Engineer: The target is phosphotransferase system component IIA from Halobacteria, possibly a single domain of it. Its sequence is: MQTESLELTGETDEAVLTELGAYAYDQGWADKSYADALLAREADYPTGLDIPTMGFGIAIPHADPDHVTEQAVLLGLPPAGESIAFRSMDNPDERVDAEVVVLLLVTDTDGYSSFLSNLAKLFQAEEFAELTKRRDADGLLDLVVERCVDFDG

The starting minibinder, 92 residues long, is: SKKRPGNSPDGRELARRIIRVIRRFRRIFERSDEFSDEEADEALRQMRRYFDEFFELVGEFDSERLERLLREFSELYVKMILKVHFRKAFGR

This is the structural model for those sequences.
Amino acid sequence: MQTESLELTGETDEAVLTELGAYAYDQGWADKSYADALLAREADYPTGLDIPTMGFGIAIPHADPDHVTEQAVLLGLPPAGESIAFRSMDNPDERVDAEVVVLLLVTDTDGYSSFLSNLAKLFQAEEFAELTKRRDADGLLDLVVERCVDFDG
Amino acid sequence: SKKRPGNSPDGRELARRIIRVIRRFRRIFERSDEFSDEEADEALRQMRRYFDEFFELVGEFDSERLERLLREFSELYVKMILKVHFRKAFGR
């Protein structure tokens, strides 16, 4: 699984999804239509999440695996002091101020429920919140790898 | 206003209640692959109601144990959100 981060320049969810999809295409992780697929999927199934116990907002965009050739996690970080408004996964009429955007590039659904369970646990971890607030991209990537990719528990 | 002790009778009862709800929804989560979209949505609505209630009640106590239990339930709730959402996204 590839893991990378990107400092976001887009100011809206649509601009950010286009930016992340284009990056994934340039890396060879996804096809040319992937950005459009992300936009369509977010419109139908928004991905903003800010459960109060987390202490910050997040978005977890994704699209149909048919667009994806390489499994990856791409962390998009807004500029310091900024966030990107996404519609809420739980309440689509509400907005979430995402302090990190976690693009999930999925090729294979086997074992993916375990990855999602570990990711849910990571979102509750104090260390993840602290690294998000510091915008420590390398630290965030290390946690994703340690807790969600290499985790044997 | 001051928070209540977590080892009081009310704090211990709240802890037992959160534990029972966690156990119930762990079992529901294990079976959730078999749910219709409507059943999954209903499970999420129930979990949200419990989360809102527990978040409010735990906030009345000064208790690391109650806070850990709330985080445990919150983790299970987020797991269910992700599972259901990704199942819909992948057309399953």
């Amino acid at each position: 699984m590839q893991t990378e981060s990107l400092e976001l320049t887009g100011e809206t969810d649509e601009a950010v999804l286009t930016e992340l999809g284009a990056y994934a295409y340039d890396q060879g992780w996804a096809d040319k239509s992937y950005a459009d697929a992300l936009l369509a999927r977010e419109a139908d199934y928004p991905t903003g999440l800010d459960i109060p116990t987390m202490g910050f907002g997040i978005a977890i965009p994704h699209a149909d695996p048919d667009h994806v050739t390489e499994q990856a996690v791409l962390l998009g970080l807004p500029p310091a002091g900024e966030s990107i408004a996404f519609r809420s996964m739980d309440n689509p009429d509400e907005r979430v101020d995402a302090e990190v955007v976690v693009l999930l590039l999925v090729t294979d659904t086997d074992g993916y429920s375990s990855f999602l369970s570990n990711l849910a646990k990571l979102f509750q971890a104090e260390e993840f919140a602290e690294l998000t607030k510091r915008r420590d991209a390398d630290g965030l990537l290390d946690l994703v790898v340690e807790r969600c990719v290499d985790f044997d528990g | 206003s001051k928070k209540r002790p977590g080892n009081s009778p009310d704090g211990r009862e709240l802890a037992r209640r959160i534990i029972r709800v966690i156990r119930r929804f762990r079992r529901i989560f294990e079976r959730s692959d078999e749910f219709s979209d409507e059943e999954a949505d209903e499970a999420l609505r129930q979990m949200r109601r419990y989360f809102d209630e527990f978040f409010e009640l735990v906030g009345e106590f000064d208790s690391e144990r109650l806070e850990r239990l709330l985080r445990e339930f919150s983790e299970l709730y987020v797991k269910m959100i992700l599972k259901v959402h990704f199942r819909k996204a992948f057309g399953r």

How does it sit?

Analyst: Nothing here has been made or assayed; all structures and outcomes are computed. The binder's third helix makes most of the contacts. Its Val78, Ile81, Leu82 and Phe86 cover a hydrophobic patch that includes target Ile51, Ile60, Met89, Leu116 and Ala120. Further along, binder His85 meets target Tyr45, and binder Phe90 meets target Pro65, Val106 and Thr109. From the second helix, Arg48 forms a salt bridge with target Asp90, while Phe51 and Phe55 rest on target Pro52 and Thr53.

Engineer: What comes of phenylalanine 51 to valine, leucine 70 to isoleucine, valine 78 to alanine and leucine 82 to phenylalanine?

Analyst: The step is predicted to be neutral, so the start remains the current lead. Phe82 reaches further than leucine, adding target Leu49, Leu116, Leu119 and Phe123. However, Ala78 only grazes the target, and Val51 keeps just target Pro52. Ile70 still meets target Thr53. Gains and losses may cancel.

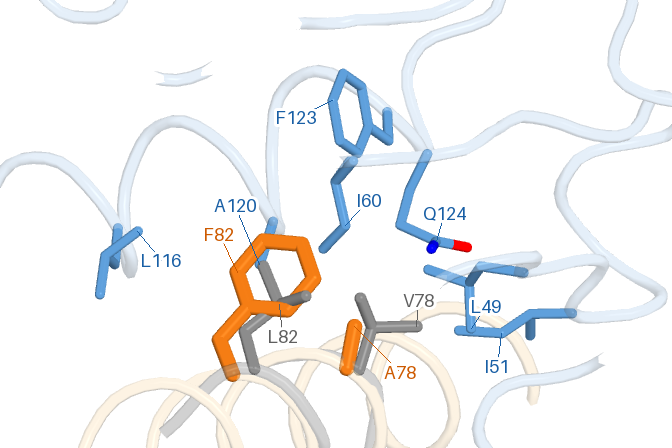
Leucine 82 to phenylalanine and valine 78 to alanine near target Ile51, Ile60 and Phe123, with old side chains gray, new ones orange and target residues blue. The close-ups each come from a single predicted structure, whose polar contacts are dashed; the text follows the consensus of the predictions, so the two can differ.

Engineer: And leucine 82 to methionine alone?

Analyst: Predicted binding is about the same, and leucine stays. The flexible methionine gives up target Met89 for Leu116, Leu119 and Phe123, apparently an even trade of hydrophobic contacts.

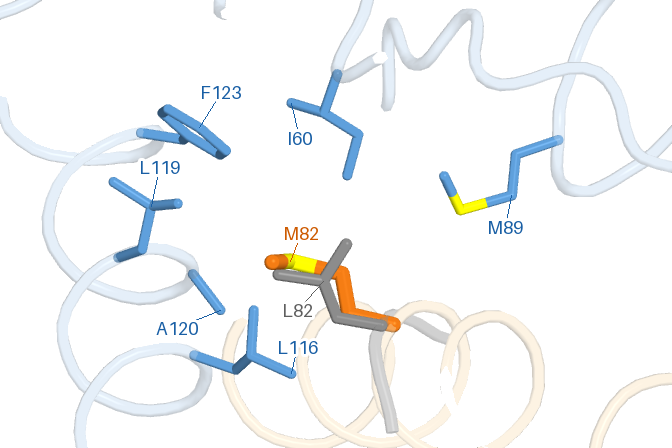
Leucine 82 to methionine among target Ile60, Met89, Leu116 and Phe123.

Engineer: What about glutamate 56 to aspartate, in the second helix?

Analyst: No change in affinity is expected, and it is not kept. The charge is preserved, and neither side chain steadily touches the target.

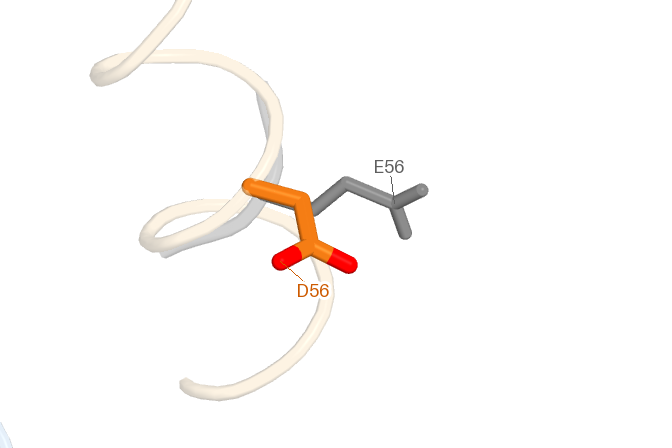
Glutamate 56 to aspartate, with no target residue close enough to draw.

Engineer: How do phenylalanine 29 to histidine, phenylalanine 51 to tyrosine, serine 74 to glutamine and histidine 85 to valine fare?

Analyst: They are predicted to impair binding severely and are dropped. Val85 retains target Met89 but loses Tyr45 and the hydrogen bonds to the backbone of target Tyr45 and Pro46, which its side chain cannot make. Tyr51 holds only target Pro52, and His29 loses a faint contact with target Ser117. Gln74 preserves serine's hydrogen bonds. Position 85 is a plausible cause, but is not isolated.

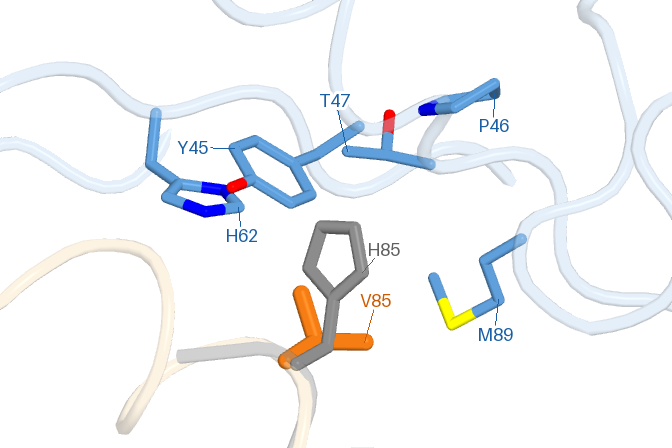
Histidine 85 to valine beside target Tyr45, Pro46 and Met89.

Engineer: Take phenylalanine 51 to methionine, serine 74 to threonine, lysine 79 to asparagine and alanine 89 to glutamine.

Analyst: That makes a poorer predicted binder, and the current lead stands. Gln89 adds hydrogen bonds to target His62 and the Ala63 backbone. But Thr74 loses those to target Thr53 and Gln124, Met51 leaves target Ile51 and Thr53, and Asn79 leaves target Ala120. The new polar contacts seem unable to offset the scattered losses.

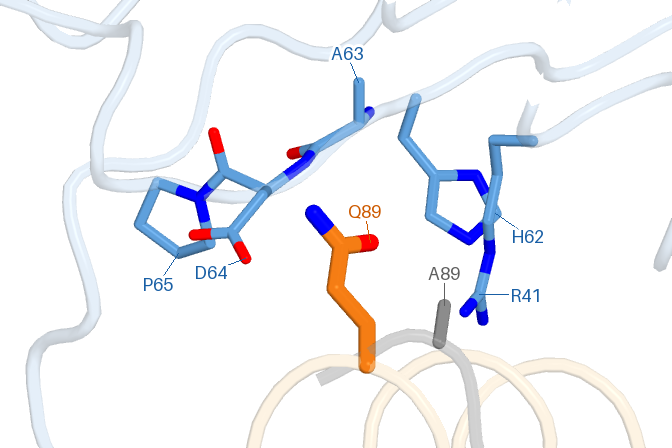
Alanine 89 to glutamine near target Arg41, His62 and Ala63.

Engineer: What happens with valine 78 to proline, phenylalanine 86 to alanine, lysine 88 to asparagine and phenylalanine 90 to tryptophan?

Analyst: The combination is predicted to be strongly deleterious and is discarded. No reliable bound arrangement emerges, so the new contacts are unknown. Proline tends to break helices, and alanine removes the ring that lay against target Ile60, His62, Leu104, Tyr112 and Leu116. Either could be responsible.

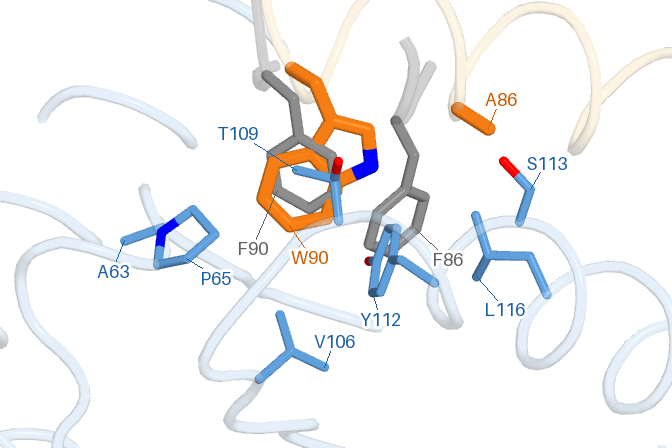
Phenylalanine 90 to tryptophan and phenylalanine 86 to alanine, with target Pro65, Val106, Tyr112 and Leu116.

Engineer: And glutamate 39 to glutamine?

Analyst: It is predicted to be neutral and is left out. It removes a charge from the second helix, at a position with no lasting target contact in either form.

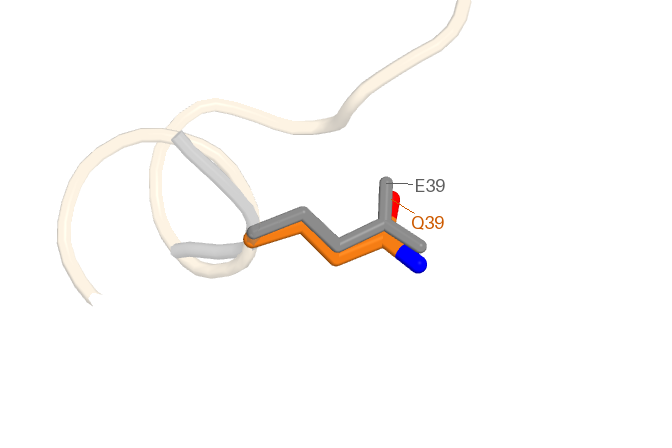
Glutamate 39 to glutamine, with no target residue within drawing range.

Engineer: What about arginine 20 to glutamate, in the first helix?

Analyst: This substitution is predicted to improve binding, and it gives the new current lead. Neither residue steadily contacts the target. Elsewhere, binder His85 gains a hydrogen bond to target His62, Leu82 reaches target Leu116, and Arg71 reaches target Met54, while some contacts with target Ile51 and Thr53 disappear. These shifts do not clearly explain the gain. Glutamate may ease repulsion within an arginine-rich helix, but that is conjecture.

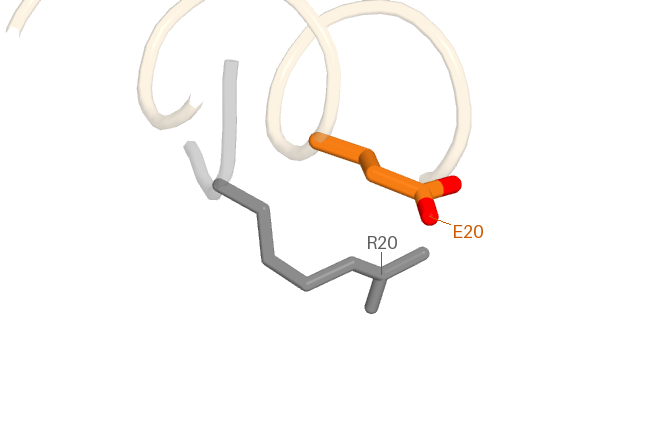
Arginine 20 to glutamate, with no target residue near enough to show.

Engineer: On that background, what of phenylalanine 55 to tryptophan, arginine 71 to threonine, histidine 85 to tryptophan and phenylalanine 86 to leucine?

Analyst: Affinity is expected to fall sharply, so none is retained. Trp85 touches more of the target, but loses the hydrogen bond to target His62. Leu86 leaves target His62 and Leu104 for Tyr112 and Ser113. Thr71 abandons target Thr53 and Met54, and Trp55 only brushes target Pro52. A bulky residue at 85 may displace its neighbor, though the causes cannot be separated.

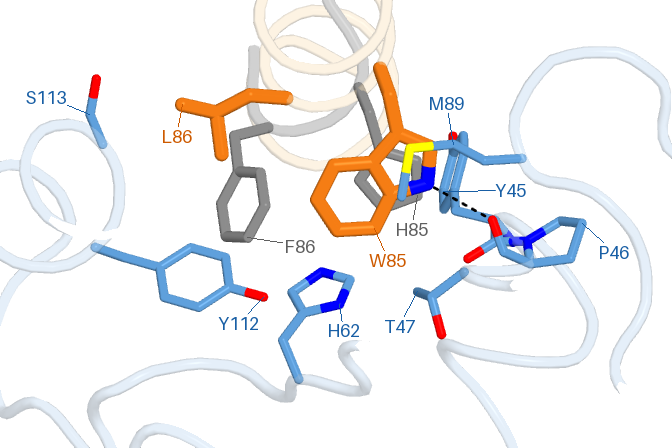
Histidine 85 to tryptophan and phenylalanine 86 to leucine near target Tyr45, His62 and Tyr112.

Engineer: How about phenylalanine 55 to glutamine, isoleucine 81 to leucine, histidine 85 to phenylalanine and phenylalanine 90 to arginine?

Analyst: The result is a much poorer predicted binder, also set aside. Phe85, with no ring nitrogens for hydrogen bonding, loses target His62. Arg90 hardly engages the surface around target Pro65 and Val106 that phenylalanine covered. Gln55 loosens from target Pro52, and Leu81 leaves target Asp90. Putting polar residues in place of two packed rings may well contribute.

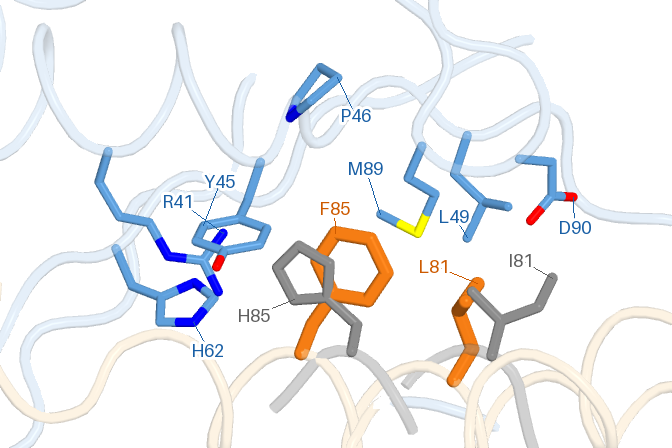
Histidine 85 to phenylalanine and isoleucine 81 to leucine near target Tyr45, Leu49, His62 and Met89.

Engineer: What does leucine 82 to methionine do now that Glu20 is present?

Analyst: Here it is predicted to impair binding, so leucine stays. Methionine again reaches target Leu119 and Phe123 and gives up target Met89, while binder Arg71 loses target Met54. The contacts do not settle why a similar trade was neutral before. A substitution's effect can depend on its background.

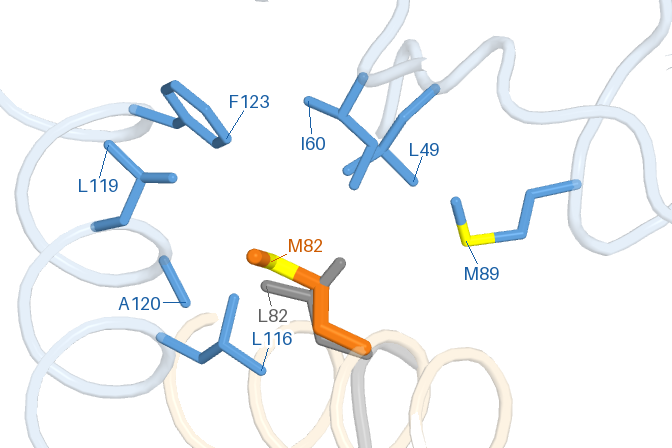
Leucine 82 to methionine with target Leu49, Met89, Leu119 and Phe123.

Engineer: And aspartate 52 to arginine, in the second helix?

Analyst: Predicted affinity holds level, and the current lead is unchanged. The arginine finds no steady partner on the target, just as aspartate had none. Binder Arg48 adds a hydrogen bond to the target Asp90 backbone and Phe86 regains target Ile60, without evident benefit.

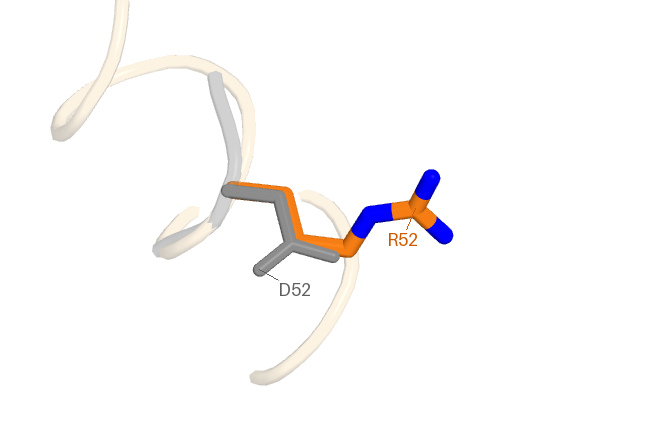
Aspartate 52 to arginine, with no target residue close enough to appear.

Engineer: Suppose aspartate 52 to arginine comes with phenylalanine 29 to tyrosine, tyrosine 77 to histidine and alanine 89 to valine.

Analyst: Together they are expected to enhance affinity, and all four join the current lead. Arg52 now forms a salt bridge with target Glu94. Val89 loses alanine's backbone hydrogen bond to target Arg41, but lies against both Arg41 and Tyr45. His77 gives up the hydrogen bond to target Asp90, and Tyr29 makes no steady contact. The salt bridge and added packing are plausible contributors, but Arg52 was neutral alone, so the credit belongs to the set.

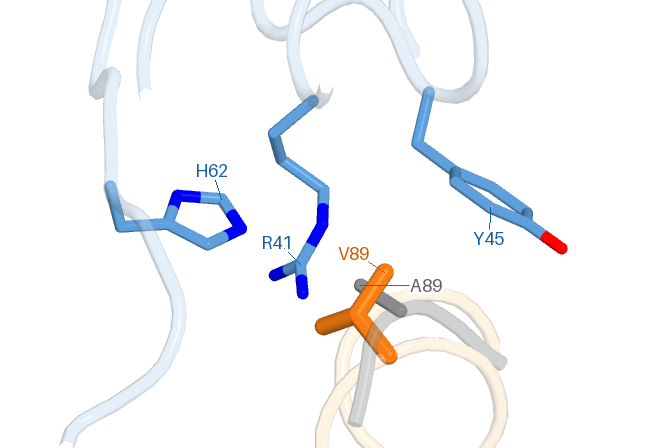
Alanine 89 to valine beside target Arg41, Tyr45 and His62.

Engineer: What about phenylalanine 35 to leucine?

Analyst: It is predicted to be neutral and is not adopted. This loop position has no steady target contact with either hydrophobic side chain.

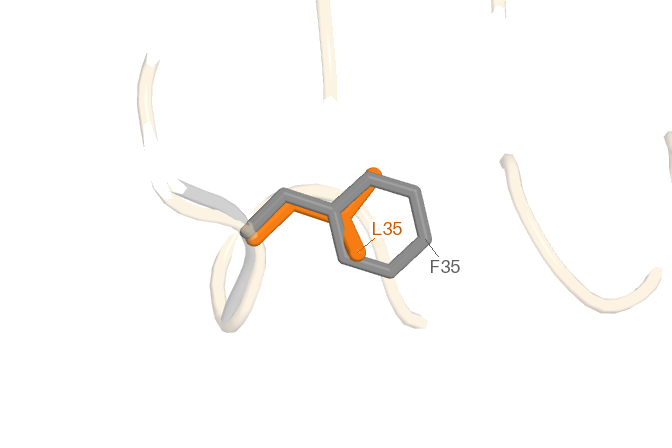
Phenylalanine 35 to leucine, with no target residue in drawing range.

Engineer: How do arginine 52 to tyrosine, isoleucine 81 to threonine, phenylalanine 90 to tryptophan and arginine 92 to histidine compare?

Analyst: Binding is predicted to be much the same, so the current lead stays. Tyr52 trades the salt bridge for packing on target Pro52, and Thr81 loses target Leu49. Trp90 keeps target Val106, Thr109 and Tyr112 but not His62 or Pro65, while His92 adds a hydrogen bond to target Thr109. The salt bridge thus looks replaceable, at least in this company.

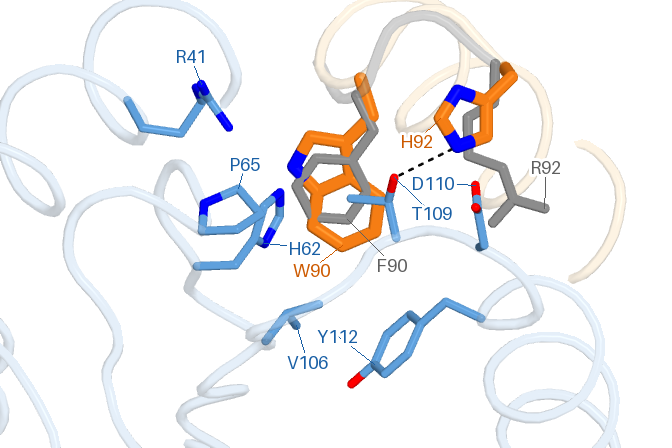
Phenylalanine 90 to tryptophan and arginine 92 to histidine near target Pro65, Val106, Thr109 and Tyr112.

Engineer: And proline 9 to lysine, in the first helix?

Analyst: No shift in affinity is expected, and proline remains. Neither residue holds a target contact. At the other end of the chain, binder Arg92 slips off target Thr109 at no apparent cost.

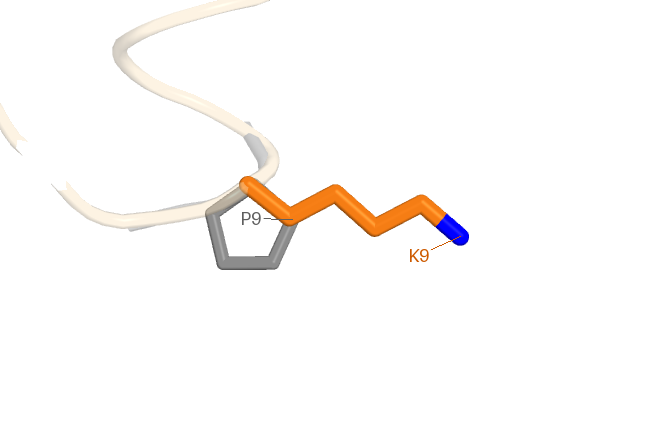
Proline 9 to lysine, with no target residue near enough to draw.

Engineer: What does histidine 85 to glutamine do?

Analyst: The substitution is predicted to be neutral, so histidine is kept. Glutamine loses target Tyr45 and His62 but stays on target Met89 and hydrogen-bonds to its backbone. Binder Val89 picks up target His62. The histidine's bond to His62 therefore seems dispensable when a similarly sized polar residue finds another partner.

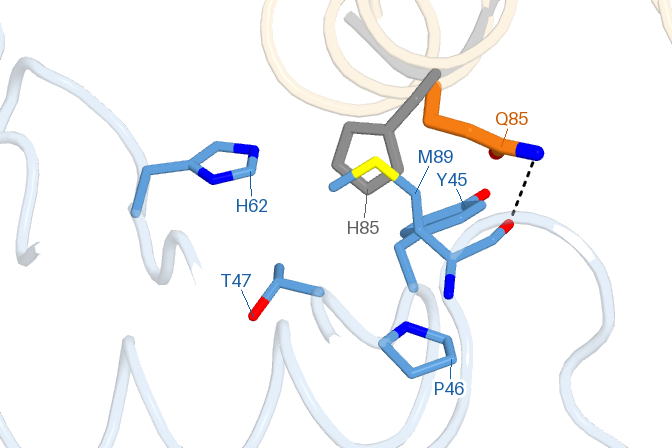
Histidine 85 to glutamine near target Tyr45, His62 and Met89.

Engineer: Which design is best overall?

Analyst: The one combining arginine 20 to glutamate, phenylalanine 29 to tyrosine, aspartate 52 to arginine, tyrosine 77 to histidine and alanine 89 to valine. It is a far better predicted binder than the start, with a confidently modelled interface. Its sequence is: SKKRPGNSPDGRELARRIIEVIRRFRRIYERSDEFSDEEADEALRQMRRYFREFFELVGEFDSERLERLLREFSELHVKMILKVHFRKVFGR

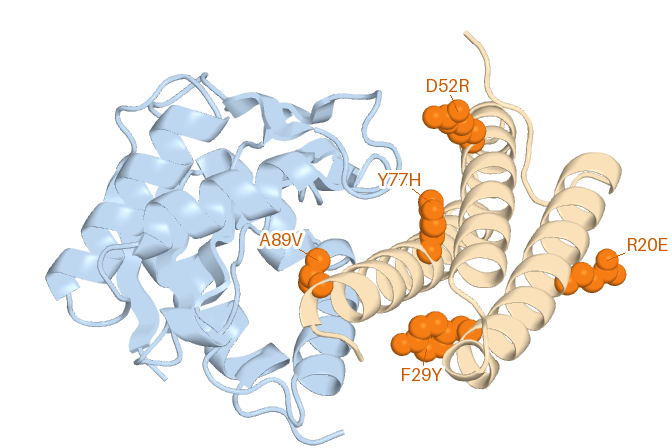
The final complex, with the target pale blue, the binder pale orange and side chains that differ from the start as orange spheres.

Engineer: So what does this target want from a binder?

Analyst: The predictions favor an unbroken helix with a hydrophobic face: binder Val78 on target Ala120, Ile81 and Leu82 around target Met89, and Phe86 against target Ile60, His62 and Leu116. They favor a medium-sized polar residue at binder position 85, histidine or glutamine, and an aromatic ring at 90 over target Val106 and Thr109.

Around that core, the best model has binder Phe51 and Phe55 on target Pro52, Ser74 hydrogen-bonded to target Gln124, Val89 on target Arg41 and Tyr45, and Arg48 and Arg52 paired with target Asp90 and Glu94. Away from the interface, glutamate is favored over arginine at 20.

The predictions argue against proline at 78, valine or large hydrophobic rings at 85, smaller residues at 86 and arginine at 90, although all of these appear only alongside other substitutions. They also give no reason to chase extra contacts for their own sake: methionine at 82 touches more of the target, yet is predicted to be neutral at best.